Side-chain changes in a minibinder against bacterial lactoylglutathione lyase

The starting design is a 64-residue minibinder that sits against a bacterial lactoylglutathione lyase, using mainly its β-strands and the loops between them. Every structure and every statement about binding below comes from computational prediction, and none from measurement.

Target sequence: MNSSSVIKTHFILYVKDQVRSTAFYSQVLGCSPSLNVPGMTEFTLSENSILGLMPEAGIRRLLGEKLPDPALSTGIPRSEIYLLVHQPLDYHQRALRAGAVELSGLEPRDWGHRTAYSLDPDGHVLAFAEQLEAELELK

Starting binder sequence: SLYFEEDEVKSGQEIEALDDDGEWVPATVYVLSFGRYTIDYDDEDIPPGYFESYETLKNEIRRR

In silico complex, binder last:
């Protein structure tokens, strides 16, 4: 096995409005959060991975003045959430219906996936992808 | 006692918690995954508090 010894992944998004983002991701992922309390929403993505939603003011308070205030961000992305799923068009369409801003439709990509891109309510980049079957035949 | 033992803390329990000025104020404690906690203050101007373990929480909350 060529992996690190990471036990579990929490990918936590800082959000302006926890309730709004919880509704958005519930619709996009087609499931209810596994935890939803003031200050933290968690969606189980897989056995060892969680998508978390945390208020911007919460992390600002936790980390103090050394953290540039997330509330001052204009949403210029520095990362993306890239999810390999079955039927990525369905996920992408649910995201758009939930108010995501489309960046790209579902298209074949040079790295062997078919991938669609959008922006969530806080400007986080979402990608939904599947393995291209034709990639194996093009080799 | 005004303070909790670990097994006495329940998610959604109304408590007092320390604010940034060291004052005890009304709040609610919630239990997160992996033995973590968040504190939701009654005062909407106070952002949530976050604690990685009961050991870091125990002196920051008390009974109302």
């Amino acid at each position: 096995m060529n992996s690190s010894s990471v036990i579990k992944t929490h990918f936590i998004l800082y959000v302006k409005d926890q309730v709004r983002s919880t509704a958005f991701y519930s619709q996009v992922l087609g499931c209810s959060p596994s935890l939803n309390v003031p200050g933290m929403t968690e969606f189980t993505l897989s056995e060892n991975s969680i998508l978390g939603l945390m208020p911007e003011a919460g992390i600002r308070r936790l980390l103090g003045e050394k953290l540039p205030d997330p509330a001052l961000s204009t949403g210029i992305p520095r990362s993306e959430i890239y999810l390999l799923v079955h039927q990525p068009l369905d996920y992408h369409q649910r995201a758009l219906r939930a108010g995501a801003v489309e960046l790209s439709g579902l298209e074949p990509r040079d790295w062997g996936h078919r991938t669609a891109y959008s922006l969530d309510p806080d400007g986080h980049v979402l990608a939904f992808a599947e393995q291209l079957e034709a990639e194996l035949e093009l080799k | 006692s005004l303070y909790f033992e670990e097994d006495e803390v329940k998610s959604g329990q109304e408590i007092e918690a320390l604010d940034d000025d060291g004052e005890w104020v009304p709040a609610t404690v919630y239990v997160l995954s992996f033995g973590r906690y968040t504190i939701d203050y009654d005062d909407e101007d106070i952002p949530p508090g976050y604690f990685e373990s009961y050991e870091t929480l125990k002196n920051e909350i008390r009974r109302r």

On the binder's second strand, Y30 and L32 cover the target's L35, V37, P38 and M40. Binder S33 and R36 engage target E42, and binder F34 reaches target K8 and H10. At another part of the site, the binder's D20, Y41 and P47 gather around R61, on a target helix. Binder Y50 lies between that helix and the target's P38–G39 loop, which binder D40 and P48 also touch. Each mutant is made from, and compared with, the best design so far, called the reference. At first this is the starting design.

Mutant 1. The change Y50→L replaces a fourth-strand tyrosine that hydrogen-bonds to the backbone of target G39 and rests against G39, M54, G58 and L62. It is predicted to weaken binding greatly, and no reliable bound arrangement emerges. Leucine is hydrophobic, but it lacks both the hydroxyl and the flat ring, which probably suits a surface left open by glycines.

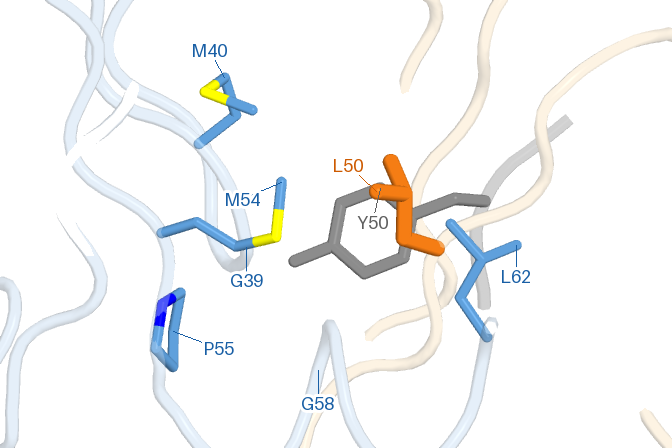
Y50→L beside target G39, M54, G58 and L62, with the old side chain in gray, the new one in orange and target residues in blue. Dashes in these pictures mark polar contacts in a single prediction; only those that persist from model to model count as bonds in the text.

Mutant 2. The loop residue P47 lies against target A57 and R61, and its backbone hydrogen-bonds to R61. With P47→A, predicted affinity is essentially unchanged, and the reference stays. Alanine keeps the same contacts, so the proline ring itself seems dispensable when another small, nonpolar residue takes its place.

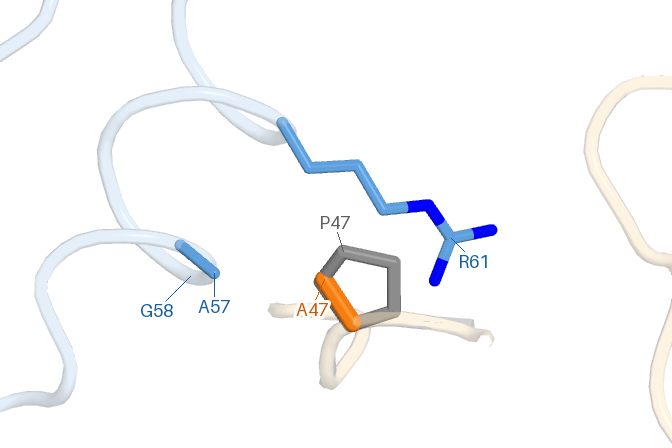
P47→A next to target A57, G58 and R61.

Mutant 3. D20→W and Y30→W are made together. D20, in a loop, forms a salt bridge with target R61, while Y30 covers target V37 and P38. This mutant is a much poorer predicted binder and has no dependable placement on the target. Loss of the charge pair, the added bulk, or both could be responsible.

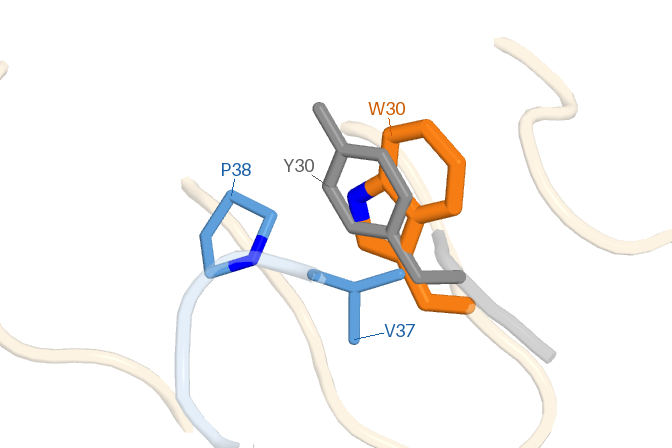
Y30→W near target V37 and P38.

Mutant 4. D40→E lengthens a third-strand acid that rests on target P38. The change is expected to reduce affinity. Glutamate still touches P38, so the contacts do not explain the loss, although a longer, more flexible side chain may be harder to hold in place.

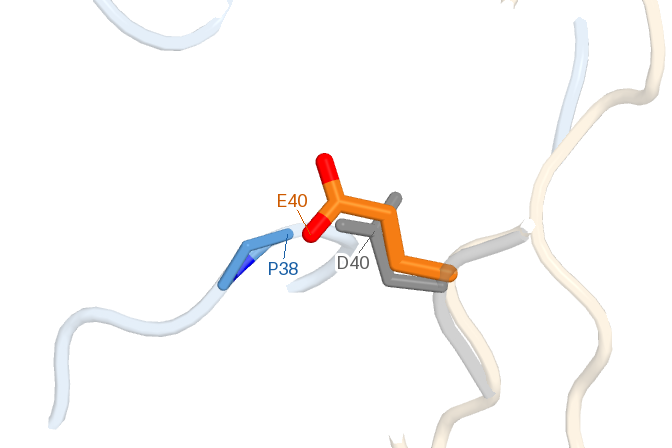
D40→E beside target P38.

Mutant 5. Y30→I is combined with Y41→Q, replacing the ring over target V37 and P38 and a third-strand tyrosine that both lies against and hydrogen-bonds to target R61. Predicted affinity is far lower, and the bound position is uncertain. Aromatic faces generally pair well with proline rings and arginine side chains, so either change could be costly, but their effects cannot be separated here.

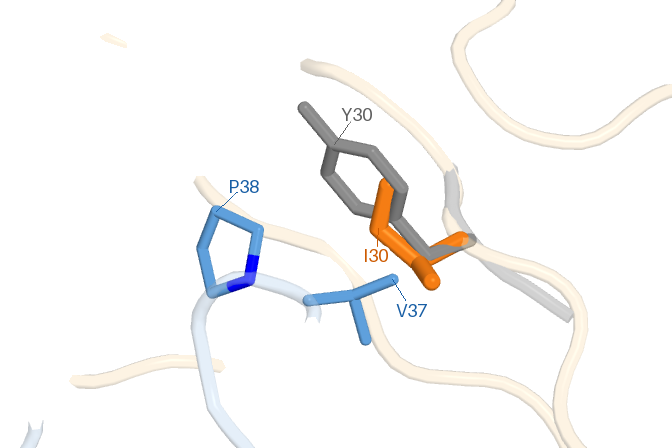
Y30→I near target V37 and P38, with the mutant overlaid on the earlier design's pose.

Mutant 6. Y50→F keeps the ring that meets target G39, M54, G58 and L62 but removes the hydroxyl. The result is a poorer predicted binder, again without a reliable docked structure, though the loss is smaller than with leucine. This suggests that the hydrogen bond to the G39 backbone and the ring each contribute.

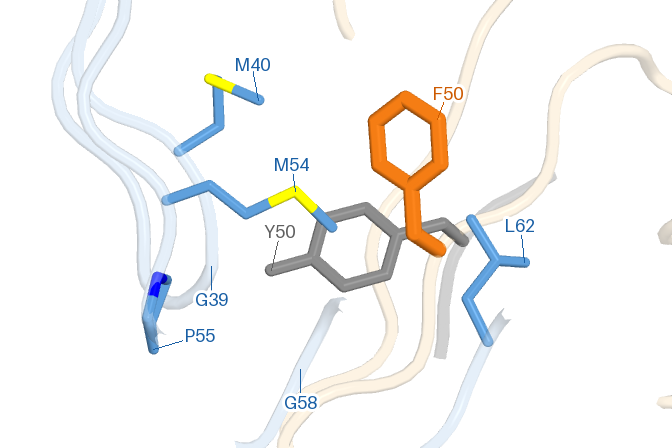
Y50→F among target G39, M54, G58 and L62.

Mutant 7. L32→V shortens the side chain that contacts target L35 and M40. This is predicted to weaken binding, and the mutant cannot be placed with confidence. Valine suits a β-strand, but it may be too short to reach this hydrophobic patch.

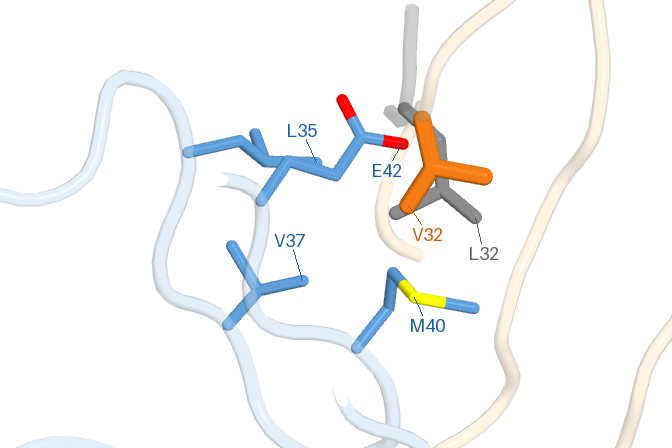
L32→V facing target L35, V37, M40 and E42.

Mutant 8. Y30→F removes the hydroxyl from the ring over target V37 and P38, and R36→Y replaces the third-strand arginine that forms a salt bridge with target E42. Predicted affinity is lower. F30 retains the contacts with V37 and P38, whereas Y36 makes no lasting contact with the target. The lost salt bridge is a plausible cause, although a cost from the missing hydroxyl cannot be excluded.

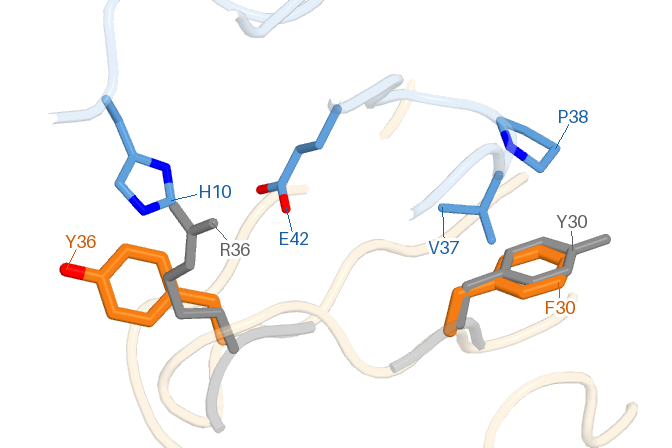
Y30→F and R36→Y, with target H10, V37, P38 and E42.

Mutant 9. V31→F enlarges a second-strand residue that only grazes target L35. The change is expected to enhance affinity, and this mutant becomes the reference. F31 makes no more than the same glancing contact, but elsewhere binder P48 now touches target G58. The benefit may be indirect, through a small shift in the binder's shape or seating; the contacts at position 31 do not account for it.

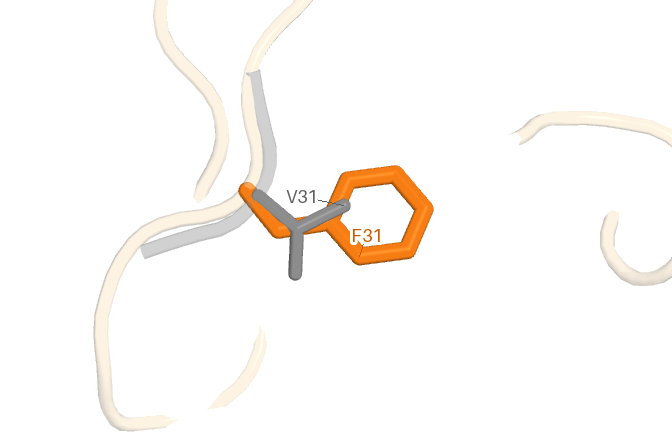
V31→F, with no target residue close enough to be drawn.

Mutant 10. D40→Y and P48→A alter the acid resting on target P38 and the loop proline that touches target G39 and G58. Together they are predicted to weaken binding severely, leaving no well-defined complex. Tyrosine may crowd the target loop, and alanine offers less surface and less rigidity than proline, but neither change is tested alone.

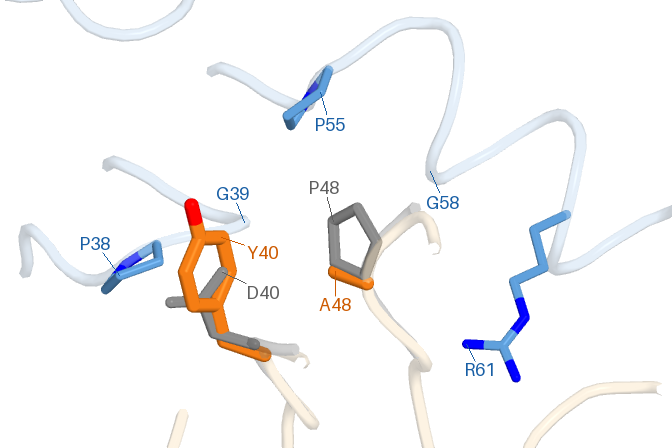
D40→Y and P48→A around target P38, G39, P55, G58 and R61.

Mutant 11. D20→E extends the acid that pairs with target R61. The mutant is a poorer predicted binder, even though E20 keeps the salt bridge and also lies against R61. The contacts give no reason for the decline. Possibly the shorter aspartate fits the binder's loop better or presents its charge with less freedom of movement.

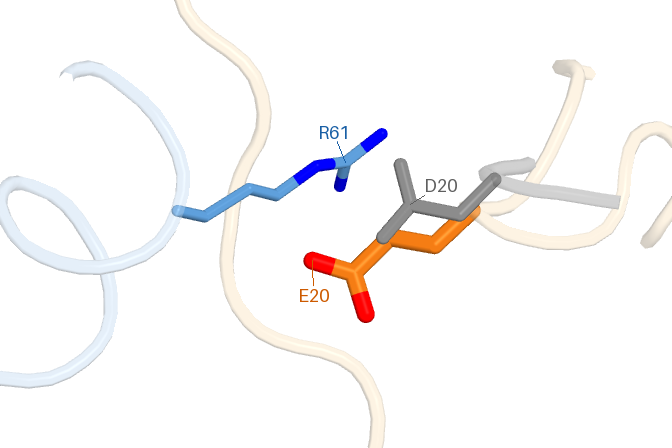
D20→E beside target R61.

Mutant 12. L18→Y changes a first-strand residue that just brushes target R61, and P47→D puts a charge at the position that meets target A57 and R61. Predicted affinity is much lower. Y18 remains marginal and D47 keeps the proline's contacts, gaining no salt bridge, while binder P48 loses touch with target G39 and G58. Since alanine is tolerated at position 47, the aspartate may be unsettling the loop, but the bulkier Y18 could equally be at fault.

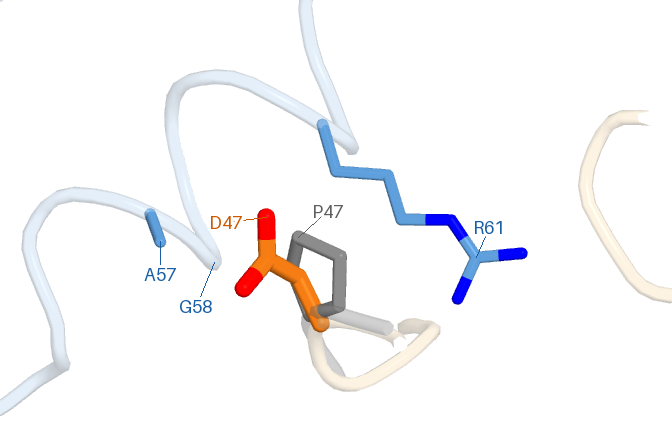
P47→D next to target A57, G58 and R61.

Mutant 13. Y30→L, made alone, exchanges the ring over target V37 and P38 for a branched aliphatic group. It is expected to reduce affinity sharply, and no convincing bound structure is found. Hydrophobicity is evidently not enough here. A ring of about tyrosine's size seems to fit best, consistent with the tryptophan and isoleucine mutants faring worse than the phenylalanine one, although each of those carries a second change.

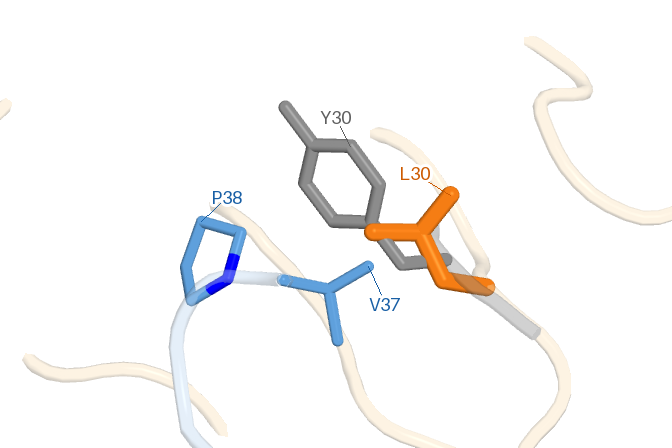
Y30→L near target V37 and P38.

Mutant 14. D20→W, now without a partner change, replaces the salt-bridging acid at target R61. It is predicted to weaken binding. Tryptophan lies against R61, but that contact apparently does not make up for the charge pair. Taken with the glutamate result, this points to a preference for a side chain that is both acidic and short.

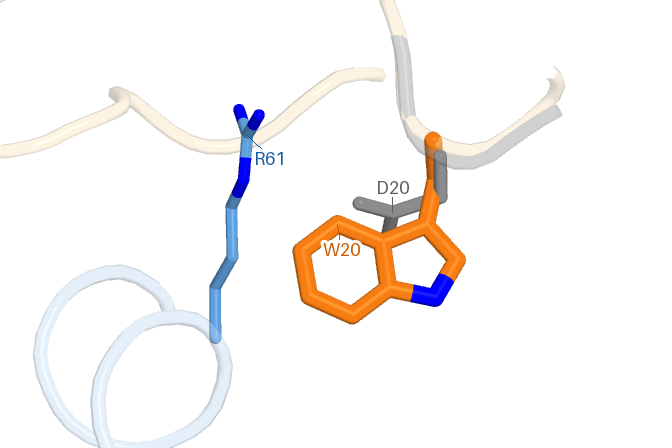
D20→W beside target R61.

Mutant 15. T38→S removes a methyl group from a third-strand binder residue that only skims target V37, P38 and G39. This mutant is a better predicted binder and becomes the reference, retaining F31. S38 hydrogen-bonds to the backbone of target P38, probably because the smaller side chain can turn its hydroxyl toward the loop. Other contacts shift as well: binder P48 gains target P55 and loses G39, binder L32 leaves target L35, and binder F34 leaves target K8. The new hydrogen bond and altered seating appear to outweigh these losses.

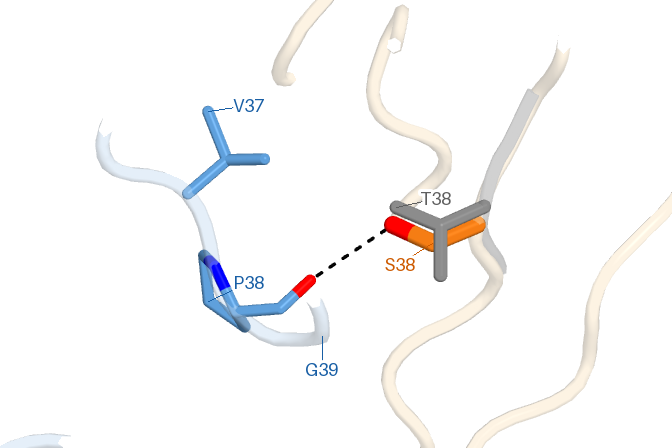
T38→S against target V37, P38 and G39.

Mutant 16. S1→N changes the binder's first residue, which has no stable contact with the target. Predicted affinity stays about the same, and the change is not kept. Asparagine likewise makes no lasting contact, so the exchange of one small polar group for another probably matters little here.

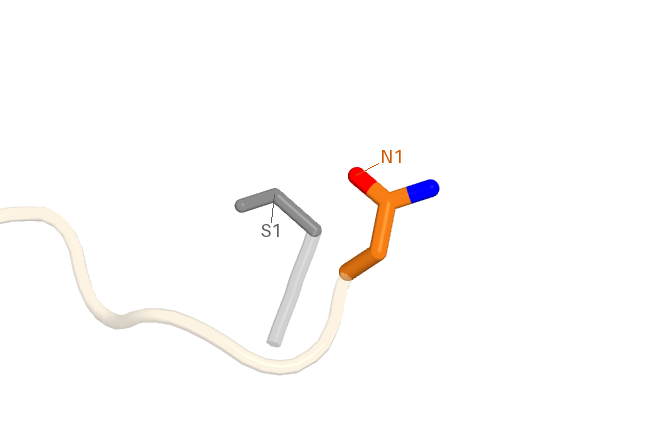
S1→N, with no target residue near enough to show.

Mutant 17. I46→D alters a loop residue in slight contact with target R61, and Y50→Q replaces the tyrosine seated on target G39, M54, G58 and L62. The pair is expected to reduce affinity greatly, and the binder has no reliable position. Glutamine can form hydrogen bonds but has no ring to cover the nonpolar surface. That fits the earlier results at position 50, though the new charge at position 46 may add to the loss.

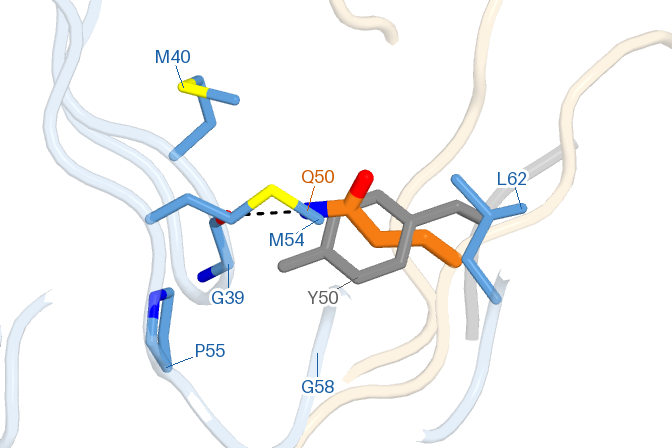
Y50→Q among target G39, M54, G58 and L62.

Mutant 18. F34→Y adds a hydroxyl to the loop residue lying against target H10, and P48→F enlarges the residue that touches target P55 and G58. The combination is predicted to strengthen binding and becomes the reference, with F31 and S38 retained. Y34 keeps its contact with H10 and adds a hydrogen bond to it. F48 stays on P55 and gives up G58 while reaching P38 and G39, so its ring spans a surface of proline and glycine. Both gains are chemically reasonable, and the credit cannot be assigned to either alone.

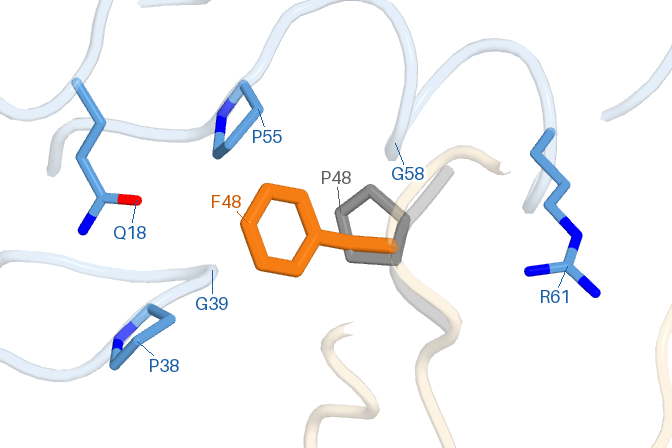
P48→F with target P38, G39, P55, G58 and R61.

Mutant 19. Y50→M puts a flexible hydrophobic chain in place of the tyrosine that hydrogen-bonds to target G39 and contacts G39, M54, G58 and L62. Predicted affinity is far lower. M50 still touches M54 and L62, but the hydrogen bond and the glycine contacts are gone, and binder L32 loses target M40. Methionine apparently serves the hydrophobic side of the pocket without anchoring the binder to the target's backbone.

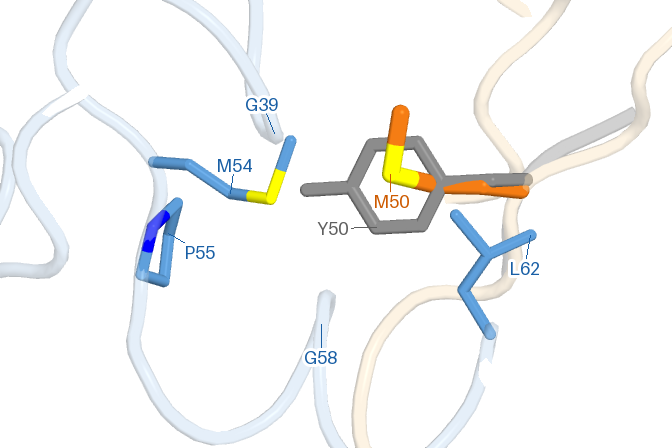
Y50→M among target G39, M54, G58 and L62.

The best design overall is mutant 18, which carries V31→F, F34→Y, T38→S and P48→F. It is a much better predicted binder than the starting design, and its interface is modelled with confidence.

Final binder sequence: SLYFEEDEVKSGQEIEALDDDGEWVPATVYFLSYGRYSIDYDDEDIPFGYFESYETLKNEIRRR

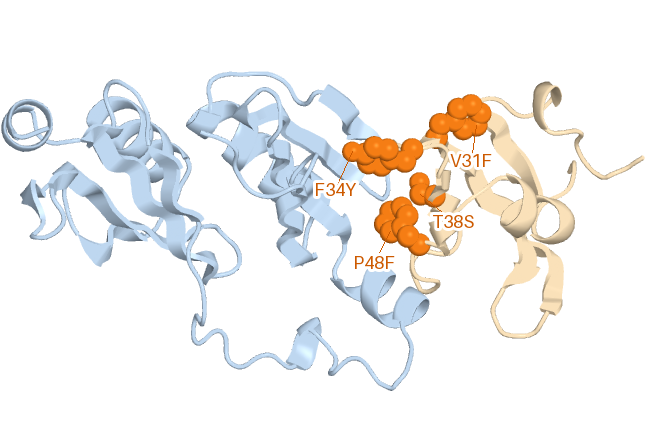
The whole final complex, with the target in pale blue, the binder in pale orange and the side chains that differ from the start as orange spheres.

For this target, the predictions favor a binder that closely covers the V37–G39 stretch and the neighboring helix, using aromatic rings and hydrogen bonds to exposed backbone. Binder position 50 needs tyrosine, with its ring on target G39, M54, G58 and L62 and its hydroxyl at the G39 backbone. Position 30 favors a tyrosine-sized ring over target V37 and P38. Serine at binder position 38 bonds to the target P38 backbone, aspartate is preferred to glutamate at binder position 40, and leucine is preferred to valine at position 32, against target M40.

Around target R61, the favored arrangement is a short acid at binder position 20, the retained Y41, and proline or alanine at position 47. Binder Y34 at target H10 and binder F48 across target P38, G39 and P55 are favored as a pair, and binder F31 helps without an evident direct role. Binder S33 supplies a hydrogen bond to target E42 but is never varied. Binder R36 is prudent to keep, although its salt bridge to E42 is not a steady feature of the final model. The predictions argue against non-aromatic residues at binder positions 30 and 50, removal of the Y50 hydroxyl, longer acids at positions 20 and 40, and trading the charge pair at target R61 for bulk.